User: How does a small helical protein hold on to a surface where greasy and aromatic side chains lie among charged ones? It has to cover the former without stranding the latter away from water. The target is a diguanylate cyclase (GGDEF) domain-containing protein from Erysipelotrichales, and the binder has 83 residues.

Target: MKKTASQLCLENCCLAIGDIDDFKRINDTYGHLCGDAILKQLAEHMRTRLDPAIFICRWGGEEFVFLFHDIREQDALQQLQDFCHWMNHTEFQYGEQNIPVTMTFGICCHQRLSLDELINKADQLLYQGKQKGKHTVVSG

Starting binder: SLLNELWRLYFMAMRLARKAKKKGEEKEAQRYLNAAEDILSHISVVEKNGSDSEEIKEAAREYEKLIKEGDTDEDKFQQIFKR

The two are predicted to dock like this:
Amino acid sequence: MKKTASQLCLENCCLAIGDIDDFKRINDTYGHLCGDAILKQLAEHMRTRLDPAIFICRWGGEEFVFLFHDIREQDALQQLQDFCHWMNHTEFQYGEQNIPVTMTFGICCHQRLSLDELINKADQLLYQGKQKGKHTVVSG
Amino acid sequence: SLLNELWRLYFMAMRLARKAKKKGEEKEAQRYLNAAEDILSHISVVEKNGSDSEEIKEAAREYEKLIKEGDTDEDKFQQIFKR
Repeated sequence: MKKTASQLCLENCCLAIGDIDDFKRINDTYGHLCGDAILKQLAEHMRTRLDPAIFICRWGGEEFVFLFHDIREQDALQQLQDFCHWMNHTEFQYGEQNIPVTMTFGICCHQRLSLDELINKADQLLYQGKQKGKHTVVSG
Repeated sequence: SLLNELWRLYFMAMRLARKAKKKGEEKEAQRYLNAAEDILSHISVVEKNGSDSEEIKEAAREYEKLIKEGDTDEDKFQQIFKR
């Protein structure tokens, strides 16, 4: 009996989805070139401030996925919380403008879930964070 | 790296599958899920052996092209990672 590859990948994984809060409003207020600059700066901050073993990629226009492989659940959660905290206390610069940008994250580390199920759960947790006031990390 | 590219492609396929599912396009969603599973099998091989494979690199380039062009031809998706 062969196992699906998705089942094999989940034994030691946490998955998170992060979304930029109110990104449409940022684009409407400062222009799309500014929004693009924020995305680029944000991606660079993720690469430099988070453990390089974390796989990170842009998943949508303003969404990022984080795959924590071989990283303990508490360490994964702590890193996202630290990054979220850093964002909440930092302004992004574009020309002479200083722009507050925050993100909301959902993270799930259940070892019994497939990758598809982890994605779905992380998305649900992200939605909960958005409903509870944004700029936070919701774990489940 | 090839592993990072494969993970990126995996998540692109999964996002497209979820998007198709929300639209009620179950057949298209299944095609993207099948592609994601194929990509994940290549990820497993690369992680286990640590080797670069030009065959897998070419498949990854072809898969990315099909996803970006919105090509949902089932035969094309299924052929990419069987080489």

Advisor: Every structure and outcome here is computed, not measured. The starting binder, our current lead, lays its first helix across target Phe55, Trp59 and Leu115, while its second helix meets target Thr4 to Ser6.

User: Judge Arg8→Lys/Met14→Arg/Leu40→Met. Binder Arg8 grazes target Phe55 and Cys57, Met14 rests on target Asp116 and Ile119, and Leu40 on target Ala5, Ser6 and Leu115. Does binding drop?

Advisor: Yes, predicted binding drops. Lys8 meets target Cys57 and Arg14 pairs with target Asp116, but target Ile119 loses that partner, and Met40 keeps only target Ser6. An exposed salt bridge may not repay the lost nonpolar contact.

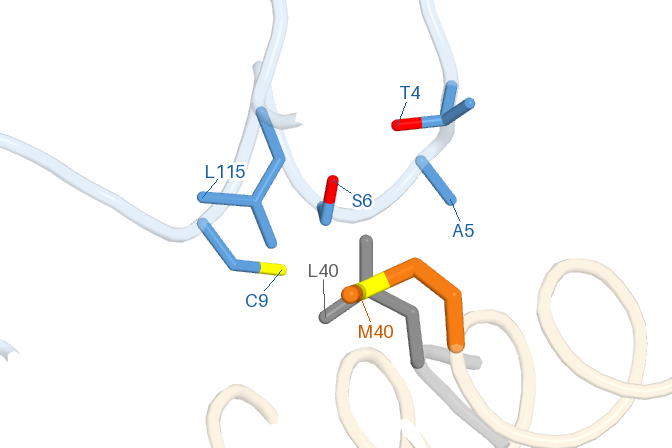
Leu40→Met near target Ala5, Ser6 and Leu115, with the old side chain gray, the new one orange and target residues blue. Dashes in these pictures mark polar contacts in a single prediction; the text goes by what most predictions agree on, which may be fewer bonds.

User: Binder Trp7 covers target Cys9, Phe55, Leu67 and Leu115, and binder Glu47 brushes target His69. Following Trp7→Gln/Leu40→Ala/Glu47→Thr, how does the variant compare with the current lead?

Advisor: It is predicted to bind worse. The binder shifts: Gln7 hydrogen-bonds to target His69, Ala40 meets target Leu8, and Thr47 skims target Leu10. Smaller side chains probably leave the greasy patch poorly covered.

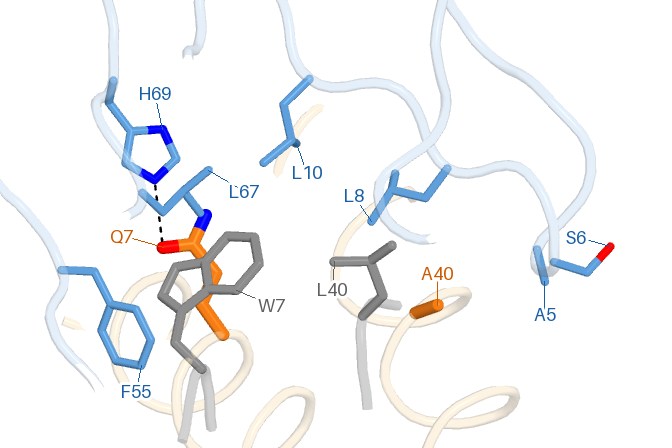
Trp7→Gln and Leu40→Ala, with target Ala5, Phe55, Leu67 and His69.

User: Estimate the effect of Asn4→Val/Phe11→Val. Binder Asn4 touches target Phe55. Binder Phe11 sits among target Leu15, Phe55, Cys57, Val65 and Ile119, with a backbone hydrogen bond to target Trp59.

Advisor: It likely impairs binding severely, and no reliable placement emerges. Valine is hydrophobic, but probably too short to fill the ring's space, and it favors helices less.

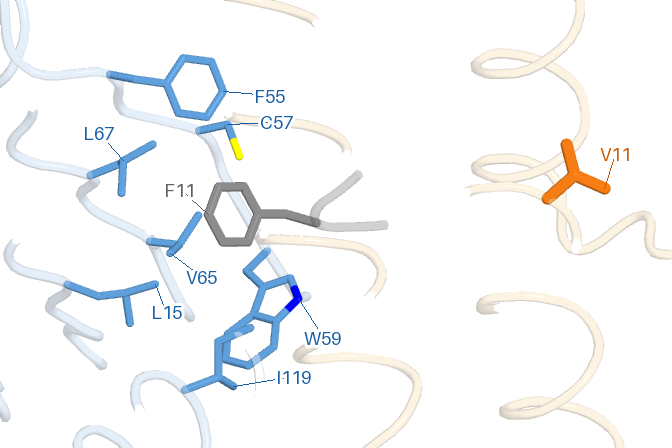
Phe11→Val overlaid on the earlier pose, with target Leu15, Phe55, Cys57 and Val65.

User: Quick check on Phe11→Met/Arg18→Tyr: gain, loss or wash? Besides the Phe11 pocket, this involves binder Arg18, which lies against target Trp59 and Ile119, hydrogen-bonds to Asn120 and pairs with Asp123.

Advisor: A predicted loss. In a shifted pose, Met11 reaches only target Val65 and Leu67, and Tyr18 only target Trp59. Flexible methionine may fill the pocket less well than a flat ring, and tyrosine cannot form the salt bridge.

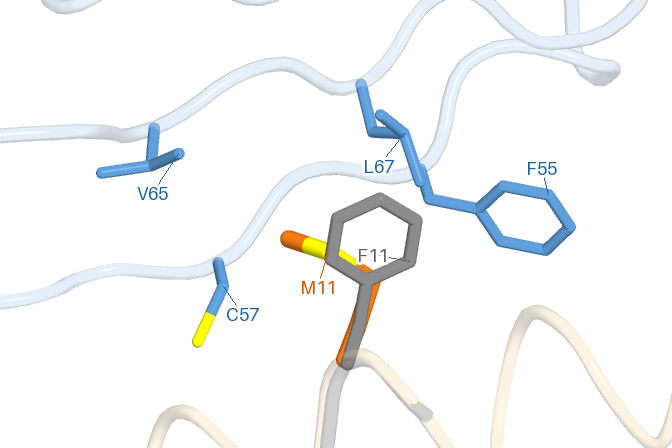
Phe11→Met, with the old binder overlaid on the new pose, near target Phe55, Val65 and Leu67.

User: Binder Tyr10 leans on target Leu115, while binder Arg15 lies against target Trp59 and hydrogen-bonds to its backbone. Does Tyr10→Arg/Arg15→Ala improve the fit?

Advisor: No, predicted binding worsens sharply, leaving no trustworthy pose. Alanine cannot supply that side-chain hydrogen bond, and arginine brings charge beside a leucine. Either could be responsible.

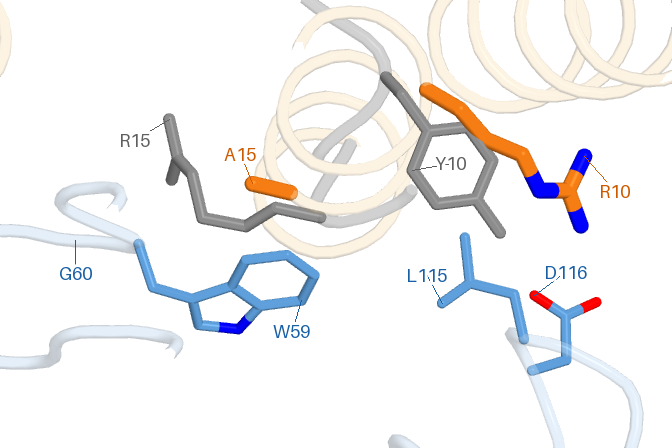
Tyr10→Arg and Arg15→Ala, with target Trp59, Gly60 and Leu115.

User: Judge Arg18→Tyr/Leu40→His, which replaces the binder's partners for target Asp123 and for target Ala5, Ser6 and Leu115. Does binding drop?

Advisor: Yes, steeply in the prediction. Tyr18 touches target Trp59, Ile119 and Asn120, bonding to the last one's backbone, while His40 retains only target Leu115. The binder moves, and its Phe11 loses the backbone bond to target Trp59. That loss, the missing salt bridge and the more polar histidine may all contribute.

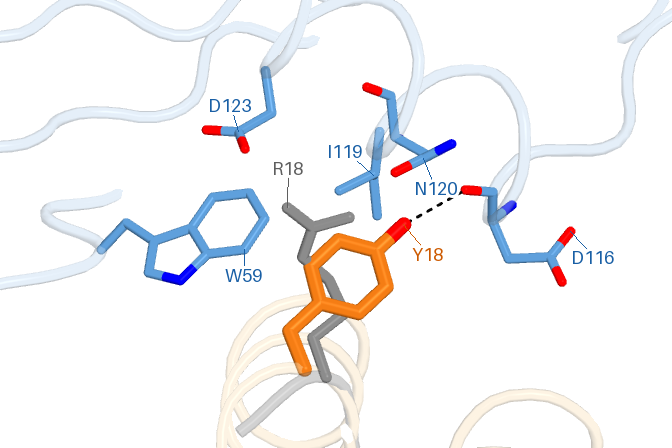
Arg18→Tyr, with target Trp59, Ile119, Asn120 and Asp123.

User: Following Phe11→Ala/Leu40→Asn, at the binder's contacts with the target's Val65 pocket and Leu115, how does binding compare?

Advisor: It is predicted to be far worse than the current lead's, with no dependable docking. Alanine presumably leaves a cavity, while asparagine offers a polar amide to a largely nonpolar spot.

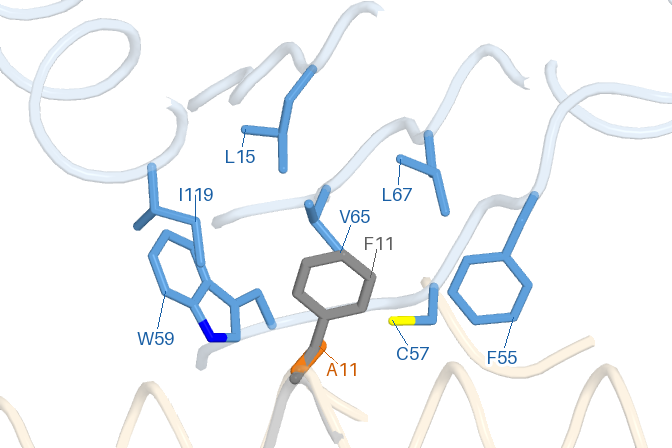
Phe11→Ala overlaid on the earlier pose, with target Phe55, Cys57, Val65 and Ile119.

User: Estimate Asn34→Asp/Gln78→Asn. Neither binder residue, in the second and fourth helices respectively, has a lasting target contact.

Advisor: It likely improves binding, and this variant becomes the current lead. Asp34 makes no steady contact, but Asn78 settles against target Cys57 and Arg58 and hydrogen-bonds to the Arg58 backbone. Binder Glu74 now meets target Arg58 and Gly60, and binder Phe77 meets target Leu39. The shorter amide may let the fourth helix lie closer, though an indirect effect of Asp34 remains possible.

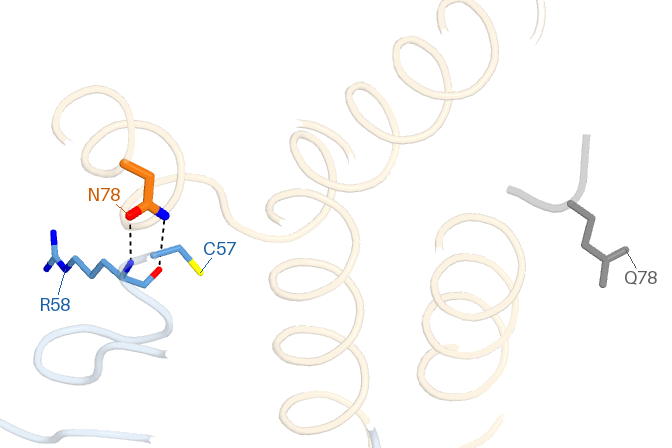
Gln78→Asn, with the old binder overlaid on the new pose, beside target Cys57 and Arg58.

User: Met14→Leu/Asp52→Glu/Ile80→Tyr: gain, loss or wash? Binder Met14 now only grazes target Asp116 and Ile119, Asp52 is in a loop with no steady contact, and Ile80 rests on target Lys40 and Ala43.

Advisor: A loss, as modelled. Leu14 skims target Trp59 and Ile119, and Glu52 remains unengaged. Tyr80 keeps the old contacts and adds a backbone hydrogen bond to target Arg47, but binder Glu74, Phe77 and Phe81 each give up some contact. The cause is unclear.

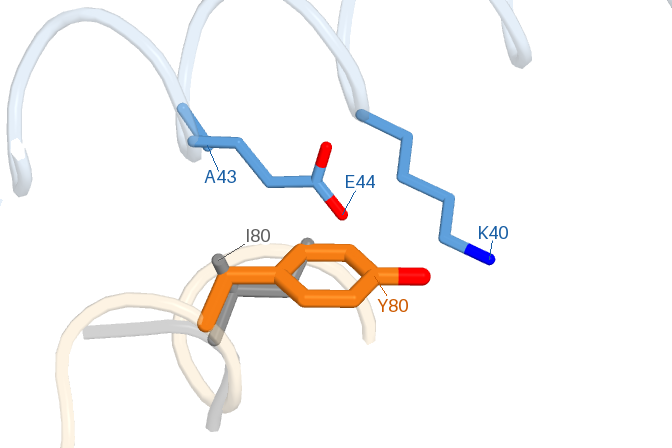
Ile80→Tyr, with target Lys40, Ala43 and Glu44.

User: Does Glu64→Arg/Phe77→Arg/Lys82→Glu improve complementarity? Binder Phe77 contacts target Leu39, Lys40, Ala43, Arg58 and Phe64. The other two have no regular partner.

Advisor: No, predicted binding is essentially unchanged, so the current lead stays. Arg77 forms a salt bridge with target Asp36, Glu82 brushes target Arg47, and Arg64 stays unengaged. The new charge pair may offset the ring's lost packing.

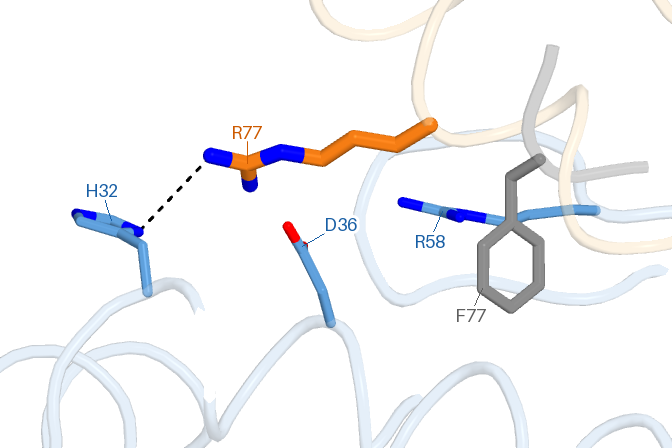
Phe77→Arg, with the old binder overlaid on the new pose, near target His32, Asp36 and Arg58.

User: Judge His42→Tyr/Ile80→Tyr/Lys82→Glu. Of these binder residues, only Ile80 steadily touches the target, at Lys40 and Ala43. Does binding drop?

Advisor: No, it holds steady in the prediction, and the edits are not kept. Tyr80 meets target Lys40, Glu82 lightly touches target Arg47, and Tyr42 finds no partner. Tyrosine at 80 therefore seems tolerable in some combinations.

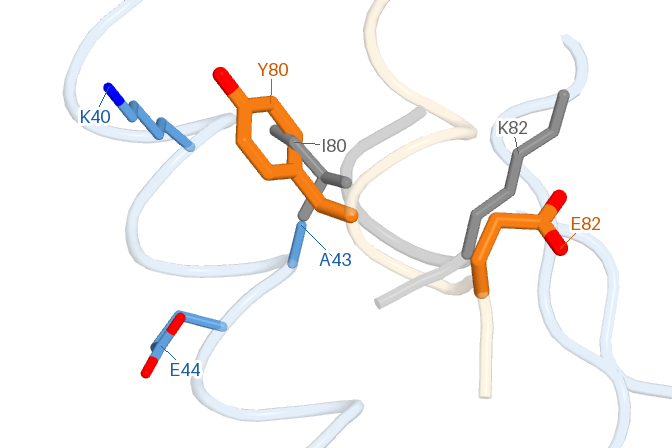
Ile80→Tyr and Lys82→Glu, with target Lys40, Ala43 and Glu44.

User: Binder Phe81 nestles among target Ala43, Met46, Ile56, Cys57 and Phe64. Binder Ser44 skims target Leu8 and Cys9, and binder Glu37 currently lacks a steady contact. Following Glu37→Asp/Ser44→Tyr/Phe81→Asp, how does binding compare?

Advisor: It is predicted to be comparable, and the current lead stays. Asp81 disengages and the pose shifts, with Asp37 grazing target Ala5, and binder Tyr44 and Leu40 both meeting target Leu8. That new packing may compensate for the missing ring.

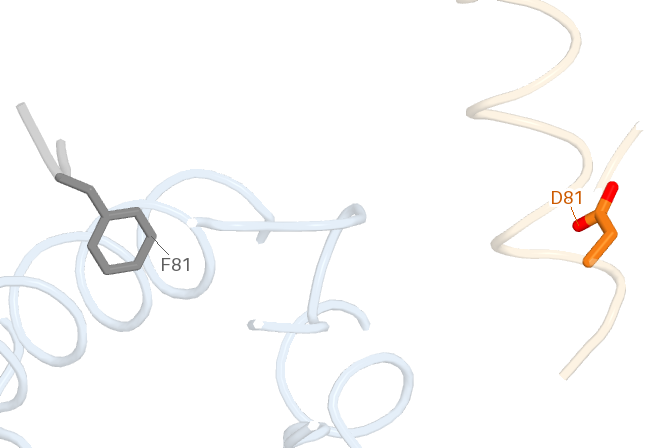
Phe81→Asp, with the old binder overlaid on the new pose and no target residue near enough to draw.

User: Estimate Asn4→Lys/Glu37→Arg/Glu47→Leu. Binder Asn4 brushes target Phe55, Glu47 brushes target Cys9 and His69, and Glu37 has no fixed partner.

Advisor: It likely impairs binding greatly, and no credible pose results. Such light contacts do not explain that. All three edits make the binder more positive, which might matter near the target's basic residues.

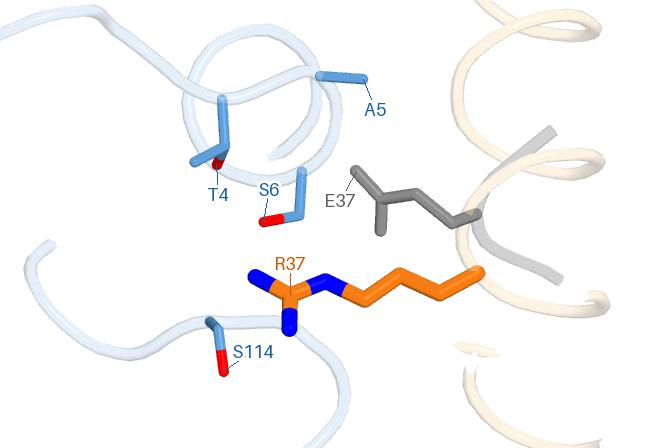
Glu37→Arg overlaid on the earlier pose, with target Thr4, Ala5 and Ser6.

User: Met14→Leu/Arg15→Lys/Asn78→Asp: gain, loss or wash? Binder Met14 grazes target Asp116 and Ile119, while binder Arg15 and Asn78 bond to the backbone of target Trp59 and Arg58, respectively.

Advisor: A large predicted loss. Leu14 and Lys15 both touch target Trp59, but Asp78 disengages. Both hydrogen bonds vanish, as does the one from binder Phe11. Similar-looking replacements probably fall short here: lysine lacks arginine's flat, multi-donor group, and aspartate lacks asparagine's donor amide.

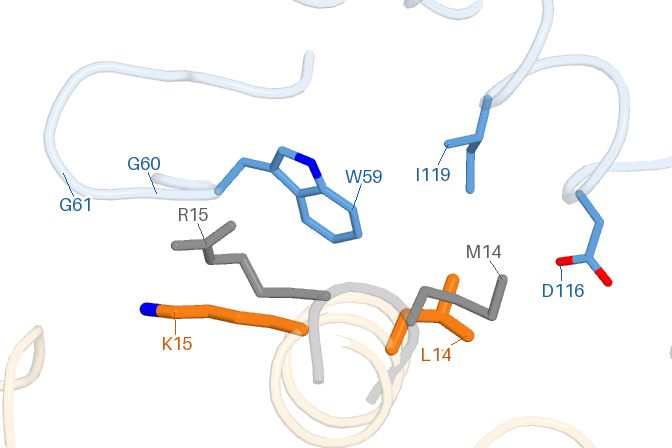
Arg15→Lys and Met14→Leu, with target Trp59, Gly60 and Ile119.

User: Does Arg15→Glu/Glu47→Leu/Asn78→Leu improve the interface? It replaces those same two backbone-bonding residues and the binder's light contact with target Cys9 and His69.

Advisor: No, computed binding worsens. The binder shifts, and Leu47 rests on target His69, but Glu15 only skims target Trp59 and Gly60, and Leu78 loses touch. Neither of those two side chains can donate a hydrogen bond, which plausibly explains the decline.

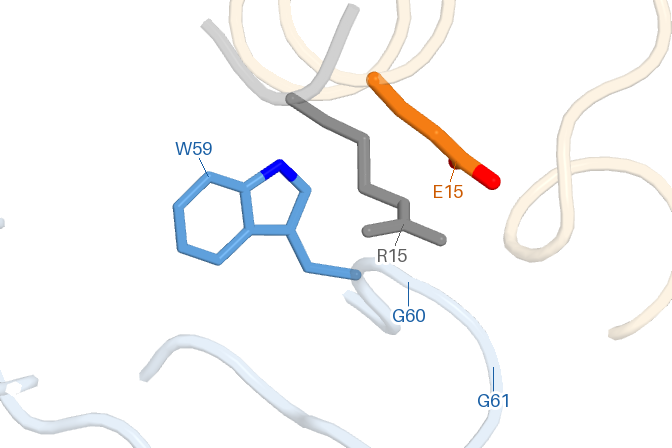
Arg15→Glu, with target Trp59, Gly60 and Gly61.

User: Judge Arg18→Gly/Phe77→Leu/Phe81→Tyr. Binder Arg18 now lies on target Trp59, and the two binder rings cover the patch around target Ala43 and Phe64. Does binding drop?

Advisor: Yes, it is predicted to drop. Gly18 loses contact, Leu77 merely brushes target Arg58 and Gly60, and Tyr81 touches target Ala43, Arg58 and Phe64. Binder Asn78 also loses its backbone bond. Each ring has been replaced before without a net penalty, so these losses may add up, and glycine may loosen the first helix.

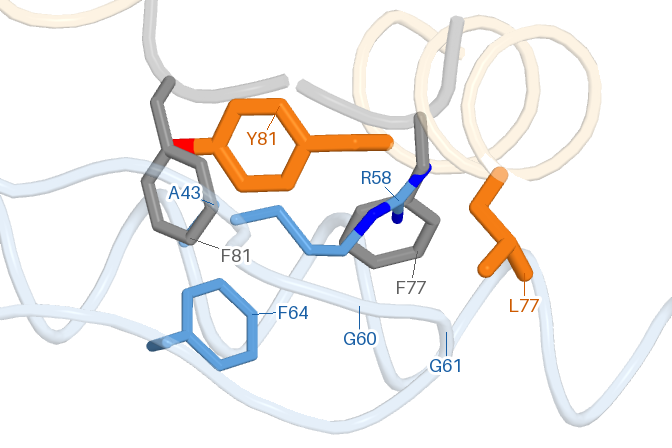
Phe81→Tyr and Phe77→Leu, with the old binder overlaid on the new pose, near target Ala43, Arg58 and Phe64.

User: Binder Met14 lightly touches target Asp116 and Ile119, while binder Glu26 and Lys82 have no steady contacts. Following Met14→Leu/Glu26→Lys/Lys82→Glu, how does binding compare?

Advisor: It is predicted to be better, making this the current lead. Leu14 lies against target Trp59, which binder Phe11 now also packs against while leaving target Leu15. Glu82 brushes target Arg47, and Lys26 has no partner. Snugger packing around the tryptophan and a more suitable charge near Arg47 may help. However, Leu14 also appears in losing variants and Glu82 in neutral ones, so no single edit earns the credit.

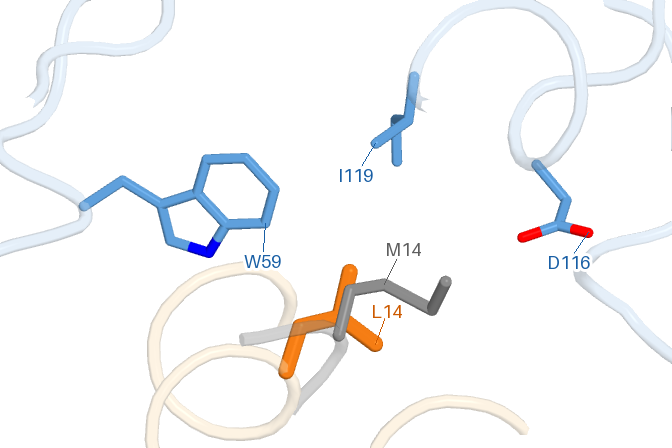
Met14→Leu, with target Trp59, Asp116 and Ile119.

User: Which design comes out best, and what does this target want?

Advisor: The current lead is best, carrying Asn34→Asp/Gln78→Asn and Met14→Leu/Glu26→Lys/Lys82→Glu. Its modelled interface is confident, and its predicted binding is far better than the starting binder's.

Final binder: SLLNELWRLYFMALRLARKAKKKGEKKEAQRYLDAAEDILSHISVVEKNGSDSEEIKEAAREYEKLIKEGDTDEDKFNQIFER

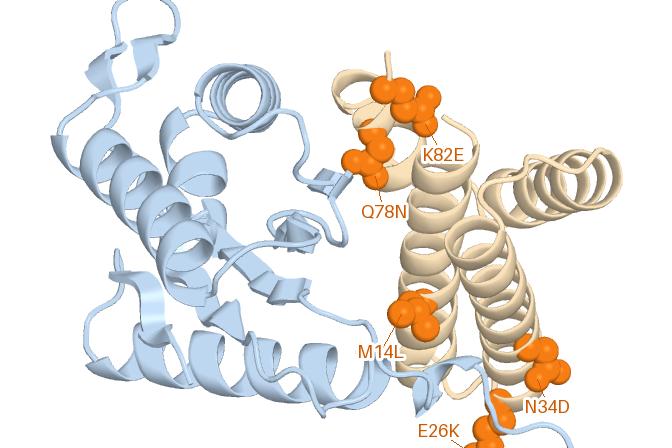
The whole final complex, with the target pale blue, the binder pale orange and side chains that differ from the start as orange spheres.

Because the edits come in groups, lessons about single positions are inferences. The predictions favor large aromatics on the binder's first helix: Trp7 over target Phe55, Leu67 and Leu115, and Phe11 against target Phe55, Cys57, Trp59 and Val65. Binder Tyr10 and Leu40 add hydrophobic cover for target Leu115. Target Trp59 is best surrounded by binder Leu14, Arg15 and Arg18, the last now pairing with target Glu63.

On the fourth helix, they favor a short, hydrogen-bond-donating amide at binder position 78, facing the backbone of target Arg58. Binder Phe77 and Phe81 cover the patch around target Ala43 and Phe64, but seem replaceable when other contacts compensate.

They argue against shrinking binder Trp7 or Phe11, replacing binder Leu40 with something smaller or more polar, and giving up binder Arg15, Arg18 or Asn78, even where a close chemical relative is available.